# Fitting an antibody to a LigA-related protein

The surface this antibody covered was mostly helical, edged by loops and mixing charged side chains with hydrophobic patches. It belonged to a DNA ligase LigA-related protein from Heyndrickxia sporothermodurans, possibly a single domain of it.

Target sequence: MKSPDEIKTLIKRRRRQLTVHSFGYYRLNDNIIDDHTFDKWSNELVQLQQEYPELAKQVELHEYFESFDGSTGFDLPTHLPWVADVWYKLKRYMKEEV

Starting antibody Fv: VH: EVQLVQSGAEVKKPGASVKVSCKASGYTFAKYFLYWVRQAPGQGLEWIGEIETFDGYTNFNEKFKSRATLTVDTSTSTAYLELSSLRSEDTAVYYCARFGSYSYWGQGTLVTVSS VL: DIQMTQSPSSLSASVGDRVTITCKASQNINRSLAWFQQKPGKAPKGLIYSASKLQSGVPSRFSGSGSGTDFTLTISSLQPEDFATYYCQQDFSSTWTFGQGTKVEIK

Predicted complex (target, then binder):
Amino acid sequence: MKSPDEIKTLIKRRRRQLTVHSFGYYRLNDNIIDDHTFDKWSNELVQLQQEYPELAKQVELHEYFESFDGSTGFDLPTHLPWVADVWYKLKRYMKEEV
Amino acid sequence: EVQLVQSGAEVKKPGASVKVSCKASGYTFAKYFLYWVRQAPGQGLEWIGEIETFDGYTNFNEKFKSRATLTVDTSTSTAYLELSSLRSEDTAVYYCARFGSYSYWGQGTLVTVSS
Amino acid sequence: DIQMTQSPSSLSASVGDRVTITCKASQNINRSLAWFQQKPGKAPKGLIYSASKLQSGVPSRFSGSGSGTDFTLTISSLQPEDFATYYCQQDFSSTWTFGQGTKVEIK
Repeated sequence: MKSPDEIKTLIKRRRRQLTVHSFGYYRLNDNIIDDHTFDKWSNELVQLQQEYPELAKQVELHEYFESFDGSTGFDLPTHLPWVADVWYKLKRYMKEEV
Repeated sequence: EVQLVQSGAEVKKPGASVKVSCKASGYTFAKYFLYWVRQAPGQGLEWIGEIETFDGYTNFNEKFKSRATLTVDTSTSTAYLELSSLRSEDTAVYYCARFGSYSYWGQGTLVTVSS
Repeated sequence: DIQMTQSPSSLSASVGDRVTITCKASQNINRSLAWFQQKPGKAPKGLIYSASKLQSGVPSRFSGSGSGTDFTLTISSLQPEDFATYYCQQDFSSTWTFGQGTKVEIK
């Protein structure tokens, strides 16, 4: 059984990942990850938030994810300044890996 | 072509540790998770854990969390599973895998734990 | 953990038969279910992902259906190379689980 802190850490990670990759997809028409990975993250986050709603409320971006049902990332907060910064950092890292 | 090539078979005594490698090629290593699954002789598949290859974030089956370590070396596109405090019930074939809209599995690494 | 229960545990069939294997999840997993084939001494091979999407290179005689808790793998006309063990697997939660397997044997 995961601890409360581990659950909150995973919720935070998935919220941030979905937001960052939605930025690339919807604002730049550019995918770093495949759709299966995005779908896996989406489904996992929905399950965690349904199972641990009290912990989910304590994690950043909750106001943007409380109605998230996993169907789309279109309405996620891709406008937040850190999102673009993280996306370009990931894109650069992926390029150097090649 | 995507390939996952694992290290060779190991024979260990109870209480020892084993480290299995999985070298990936044919795709951008950091783009996909790597998963570890094992199969005891005559048994089904059992998930051990996963590693997000970009930054090394791991998620484990609770059964293995205290004894398993997953790491990656992005410079060589290689993932590692280390399992400590081995017991006879850890005798299994250990697989690395990359999942997506197409799945790829390593050839498997037999780890035998016997006194 | 989400329990995955396959039925039957084994079956015998002839070449050309229609084969159906079921997988039941202990809770709703939406469509987050995959099917794998494994032959003796070999690594598993992916067949179906997202309950019904055929993986590339997999023959069209394989199909998957279902959502929620009840899922089915169908082989419309069994071929000699299809004698193997089949596993379902959920990737809905952060903790993956597999069904116990269904062995398809030659009659």

All structures and binding effects here were computed, and none was tested experimentally. Residues are numbered sequentially along each chain, rather than by an antibody scheme. Each design was built from, and compared with, the parent sequence, meaning the best one so far.

## 1. Heavy-chain N59→Y and G100→L

Heavy-chain N59, in CDR-H2, hydrogen-bonded to target K2, while G100, in CDR-H3, grazed target D34 and H36. The predictions suggested that this variant may well bind less tightly than the parent sequence. It had no reliable placement on the target. Both replacements added bulk, so crowding at either site was a possibility.

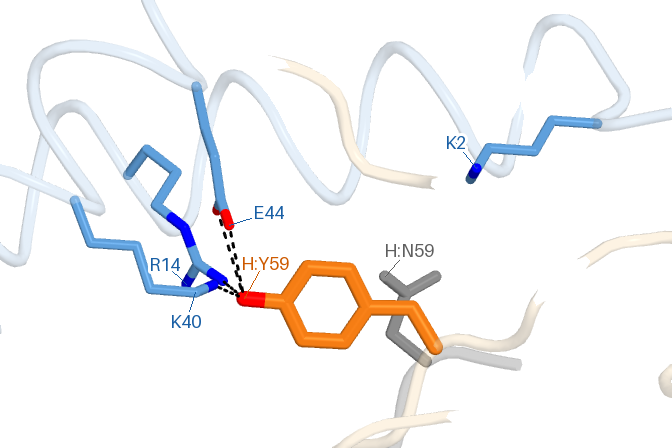
Heavy-chain N59→Y near target K2, R14, K40 and E44, with the old side chain gray, the new one orange and target residues blue. In every panel, a dashed line is a polar contact in that particular model; the description keeps to bonds found in a majority of the models.

## 2. Light-chain S32→L and F92→R

Light-chain S32, in CDR-L1, hydrogen-bonded to target N43, and F92, in CDR-L3, rested against target N43 and Q47. Our model estimated that the pair diminished binding. The complex was too uncertain to interpret, though leucine could not have kept serine's side-chain hydrogen bond.

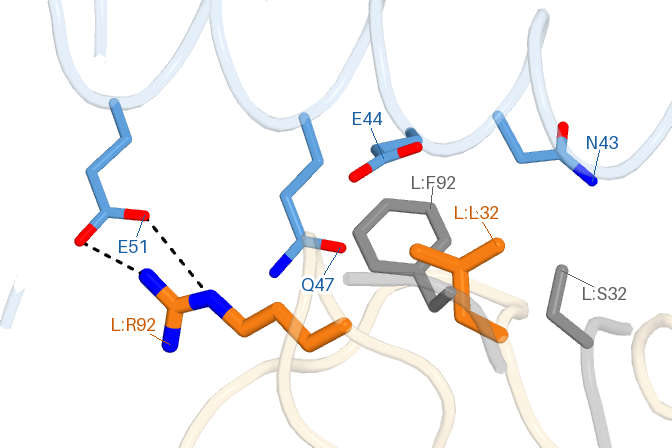
Light-chain S32→L and F92→R near target N43, E44, Q47 and E51.

## 3. Heavy-chain N59→D and light-chain F92→N

Heavy-chain N59 still bonded to target K2, and light-chain F92 still touched target N43 and Q47. Versus the parent sequence, this variant was predicted to be the stronger binder, and it became the new parent.

D59 formed a salt bridge with target K2, despite lying near the like-charged target E44. N92 kept only the Q47 contact. Elsewhere, hydrogen bonds appeared to target D34, Q47 and Q50, while light-chain S32 lost its bond. Charge pairing plausibly helped, but this design could not separate the two replacements.

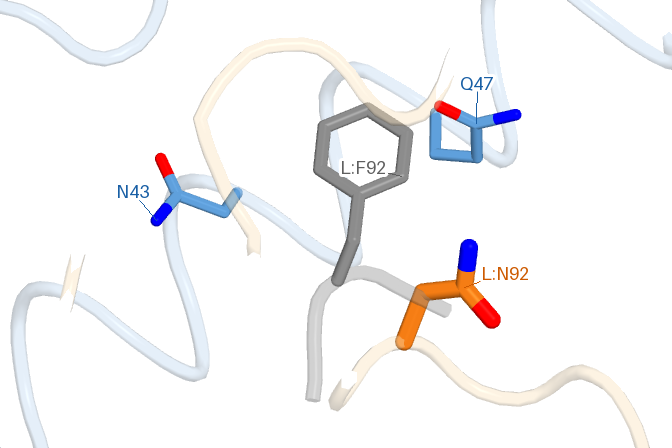
Light-chain F92→N beside target N43 and Q47.

## 4. Heavy-chain D55→W

Heavy-chain D55, in CDR-H2, made a salt bridge with target R13. With tryptophan there, predicted binding suffered, and no dependable complex emerged. A large neutral ring was probably a poor substitute for a small acid facing arginine.

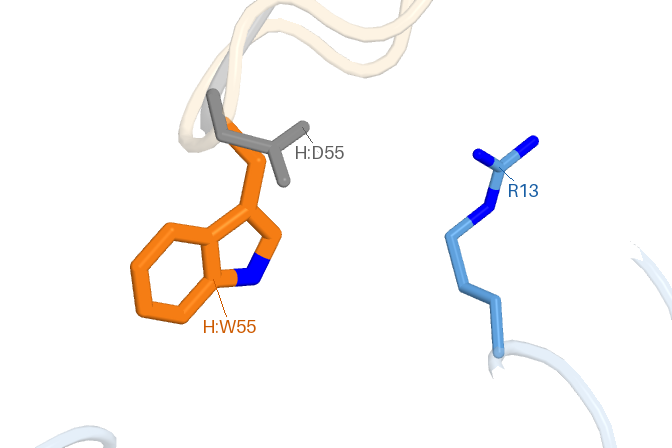
Heavy-chain D55→W beside target R13.

## 5. Heavy-chain K31→V and light-chain N92→F

Heavy-chain K31, in CDR-H1, hydrogen-bonded to the backbone of target I32 and lay against I32, I33 and M94. Light-chain N92 touched target Q47. In the modeling, this variant looked likely to bind far less tightly than the parent sequence. Its position on the target was unresolved, leaving the cause unclear.

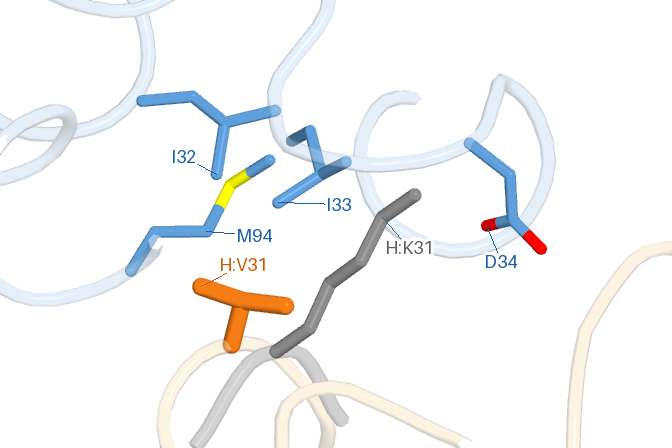
Heavy-chain K31→V near target I32, I33, D34 and M94.

## 6. Light-chain N92→F and S93→T

In CDR-L3, light-chain N92 contacted target Q47, while S93 only brushed target L10, E44 and L48. Our model estimated that the two replacements boosted binding, and both were carried forward.

The restored F92 leaned on target N43 and hydrogen-bonded to it through the backbone, and T93 settled against target E44. Heavy-chain Y32 and F33 gained contacts, although heavy-chain K31 and light-chain N28 lost hydrogen bonds. Threonine's extra methyl group may have improved the fit, but its effect was not isolated. Phenylalanine was evidently acceptable here, casting suspicion on K31→V in design 5.

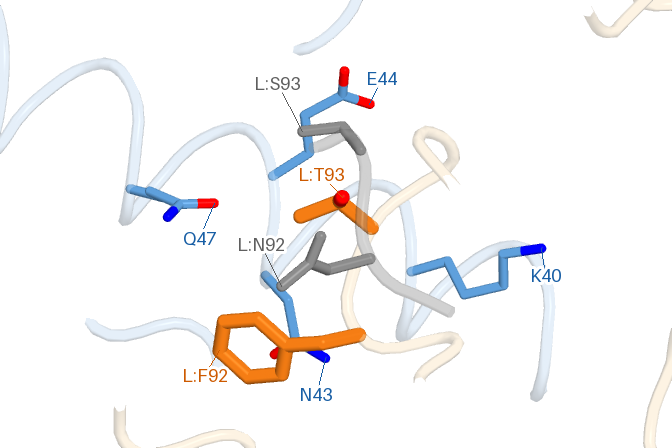
Light-chain N92→F and S93→T near target K40, N43, E44 and Q47, with the old binder overlaid on the new pose.

## 7. Heavy-chain F29→L and K31→I

In CDR-H1, heavy-chain F29 skimmed target E97, and K31 lay against target I32 and I33. The variant was predicted to bind about as well as the parent sequence, which was retained.

The antibody shifted, bringing L29 to target I32 and I31 to target E97. New heavy-chain contacts with target I33, W41 and Y93 may have offset losses at D34, N43 and E44. Lysine at position 31 was thus dispensable in this combination.

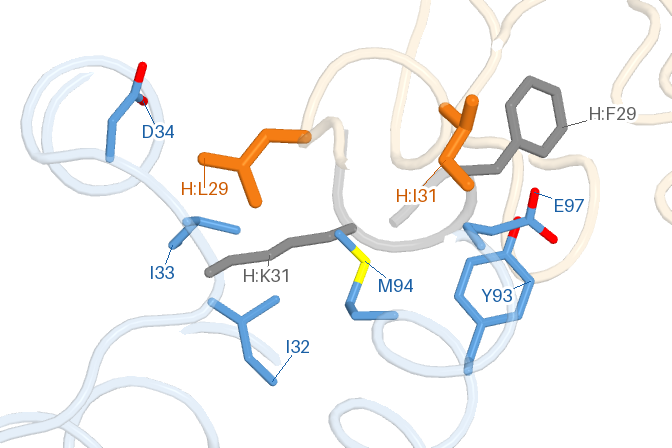
Heavy-chain F29→L and K31→I near target I32, I33 and E97, with the old binder overlaid on the new pose.

## 8. Heavy-chain S101→H

Heavy-chain S101, in CDR-H3, made light contact with target D34 and H36. With histidine there, predicted binding suffered badly. No trustworthy arrangement was found, but the ring may have needed more room than this spot offered.

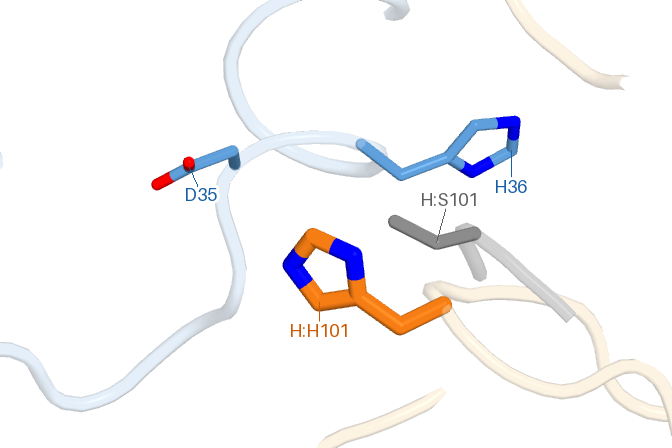
Heavy-chain S101→H near target D35 and H36.

## 9. Heavy-chain F33→I

Heavy-chain F33, in CDR-H1, pressed against target T37 and W41. On its own, the replacement looked likely to tighten binding in the model, and it joined the parent sequence.

I33 kept the W41 contact, while heavy-chain E52 now nestled against target W41 and hydrogen-bonded to it. The smaller hydrophobic side chain may have let the glutamate reach the tryptophan.

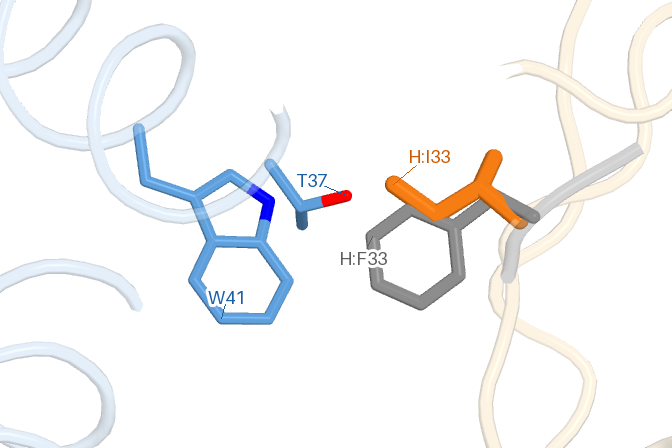
Heavy-chain F33→I beside target T37 and W41.

## 10. Heavy-chain F54→L and light-chain S94→A

Heavy-chain F54, in CDR-H2, covered target L90, Y93 and M94. Light-chain S94, in CDR-L3, hydrogen-bonded to target E44. Our model estimated that the pair left binding about the same, so neither was kept.

L54 still reached L90 and Y93, suggesting that leucine could serve this hydrophobic patch. A94 only grazed E44, and heavy-chain S101 lost its backbone bond to target D34. The contacts did not explain why these losses cost so little.

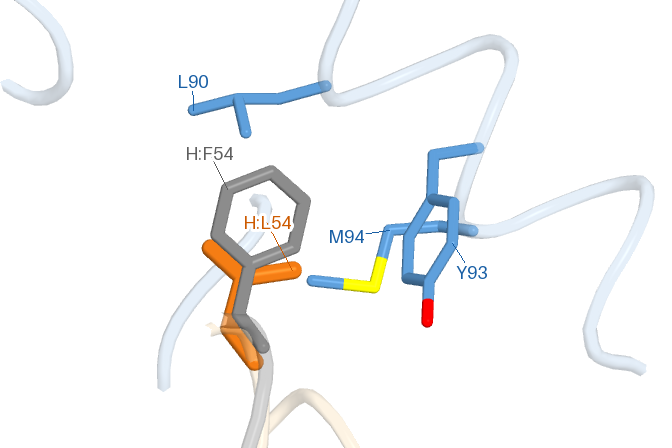
Heavy-chain F54→L beside target L90, Y93 and M94.

## 11. Light-chain N30→K

Light-chain N30, in CDR-L1, had no persistent target contact at this stage. The lysine variant was predicted to be the stronger binder and became the parent sequence. K30 hydrogen-bonded to target N43, probably because its longer, flexible side chain could span the gap.

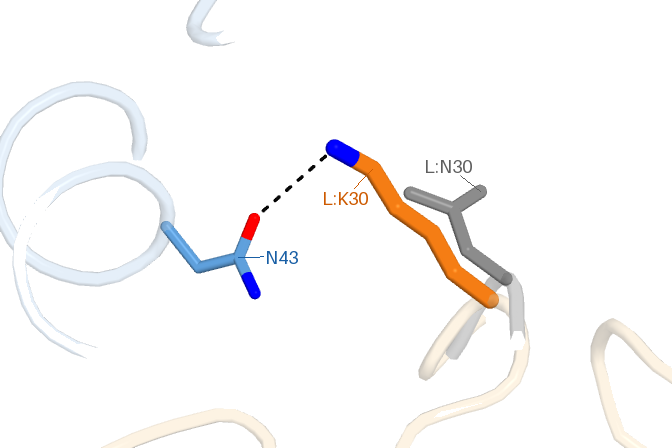
Light-chain N30→K beside target N43.

## 12. Heavy-chain A30→L and Y102→E

Heavy-chain A30, in CDR-H1, sat against target Y93 and M94, while Y102, in CDR-H3, had no lasting contact. Predicted binding was essentially unaffected, and the parent sequence stayed. L30 touched the same two residues and E102 remained unengaged, so the interface apparently gained little.

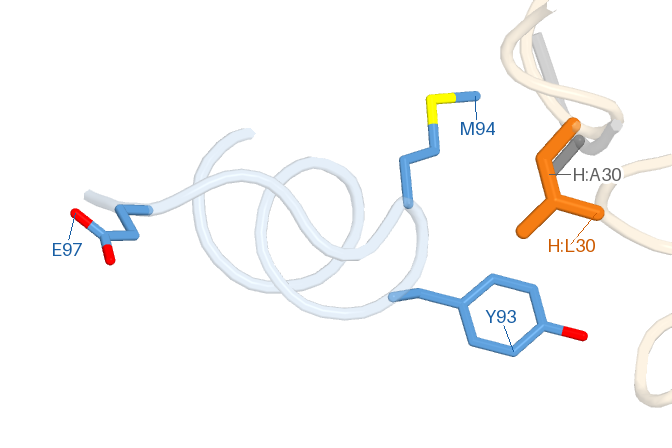
Heavy-chain A30→L near target Y93, M94 and E97.

## 13. Heavy-chain A30→K and E52→L

Heavy-chain A30 touched target Y93 and M94. E52, in CDR-H2, formed salt bridges with target R13 and R14, hydrogen-bonded to Q17 and W41, and lay against W41. The modeling suggested that this variant may well bind far less tightly than the parent sequence.

It could not be placed with any certainty. Leucine could not sustain glutamate's polar network, a likely cause, although lysine beside a hydrophobic patch may also have hurt.

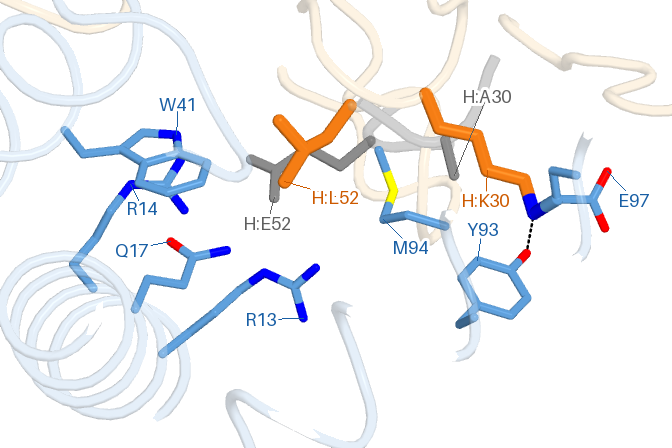
Heavy-chain A30→K and E52→L near target R13, R14, Q17, W41, Y93 and M94.

## 14. Heavy-chain D59→N

Heavy-chain D59 held a salt bridge to target K2. Our model estimated that returning to asparagine diminished binding, so aspartate stayed. N59 made only a hydrogen bond to K2. Because the two side chains are nearly the same size, this pointed to charge as the advantage and supported a role for D59 in design 3.

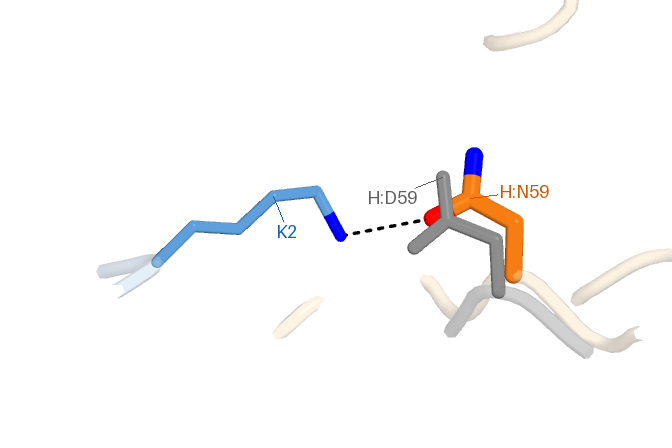
Heavy-chain D59→N beside target K2.

## 15. Heavy-chain A30→L

Heavy-chain A30, resting on target Y93 and M94, was now replaced alone. The variant was predicted to be about as good a binder as the parent sequence and was not kept. L30 also reached target E97, and heavy-chain I33 picked up target T37. This site seemed to tolerate extra hydrophobic bulk without rewarding it.

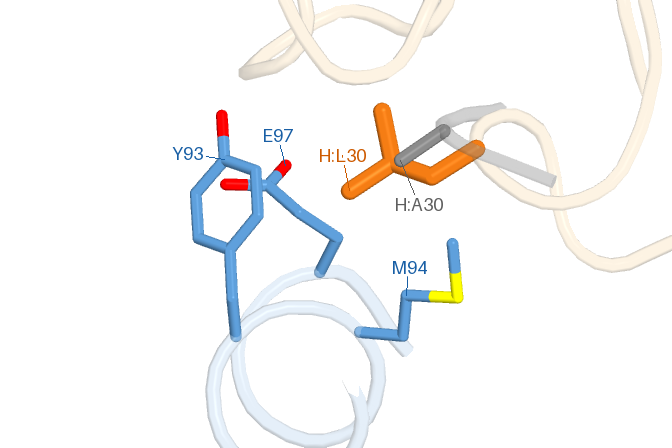
Heavy-chain A30→L beside target Y93, M94 and E97.

## 16. Heavy-chain L34→M

Heavy-chain L34, in CDR-H1, made no sustained contact with the target. With methionine, predicted binding was about the same, and the parent sequence stood. M34 did not engage the target either, as might be expected of a conservative swap outside the contact surface.

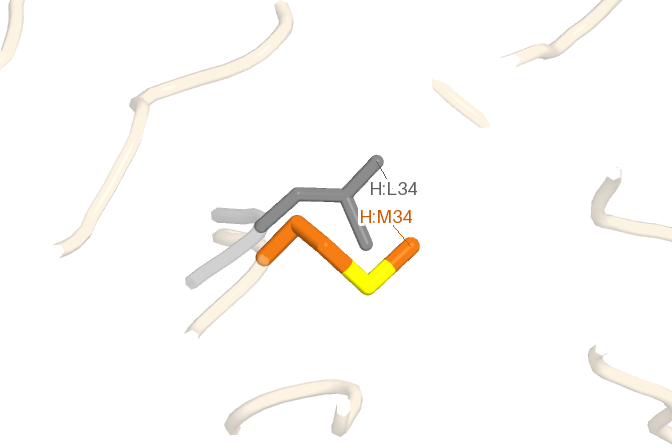
Heavy-chain L34→M, with no target residue close enough to be drawn.

## What this target wants from a binder

The best sequence came from design 11. It carried heavy-chain F33→I and N59→D and light-chain N30→K and S93→T, with light-chain F92 restored. It was predicted to bind far better than the start, with a confidently modeled interface.

Final sequence: VH: EVQLVQSGAEVKKPGASVKVSCKASGYTFAKYILYWVRQAPGQGLEWIGEIETFDGYTDFNEKFKSRATLTVDTSTSTAYLELSSLRSEDTAVYYCARFGSYSYWGQGTLVTVSS VL: DIQMTQSPSSLSASVGDRVTITCKASQNIKRSLAWFQQKPGKAPKGLIYSASKLQSGVPSRFSGSGSGTDFTLTISSLQPEDFATYYCQQDFTSTWTFGQGTKVEIK

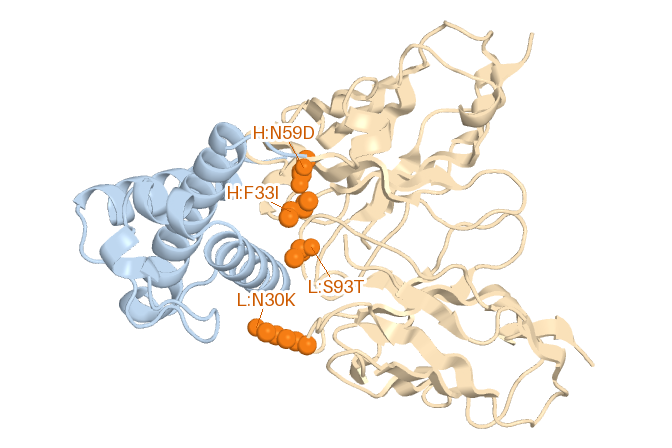
The final complex, with the target pale blue, the binder pale orange and side chains that differ from the start as orange spheres.

Above all, the predictions favored acidic CDR-H2 residues facing the target's basic ones: heavy-chain E52 against R13 and R14, D55 against R13, and D59 against K2. Heavy-chain E50 also paired with target K40, though it was never varied.

The target's L90, Y93 and M94 patch suited hydrophobic partners, with alanine or leucine at heavy-chain 30 and phenylalanine, or probably leucine, at 54. Near target W41, isoleucine was preferred to phenylalanine at heavy-chain 33. On the light chain, the predictions favored lysine at 30 reaching target N43, and F92 with T93 along target N43 and E44.

They argued against neutralizing the CDR-H2 acids or enlarging heavy-chain S101 to histidine beside target D34 and H36. Extra contacts alone were not enough to improve predicted binding.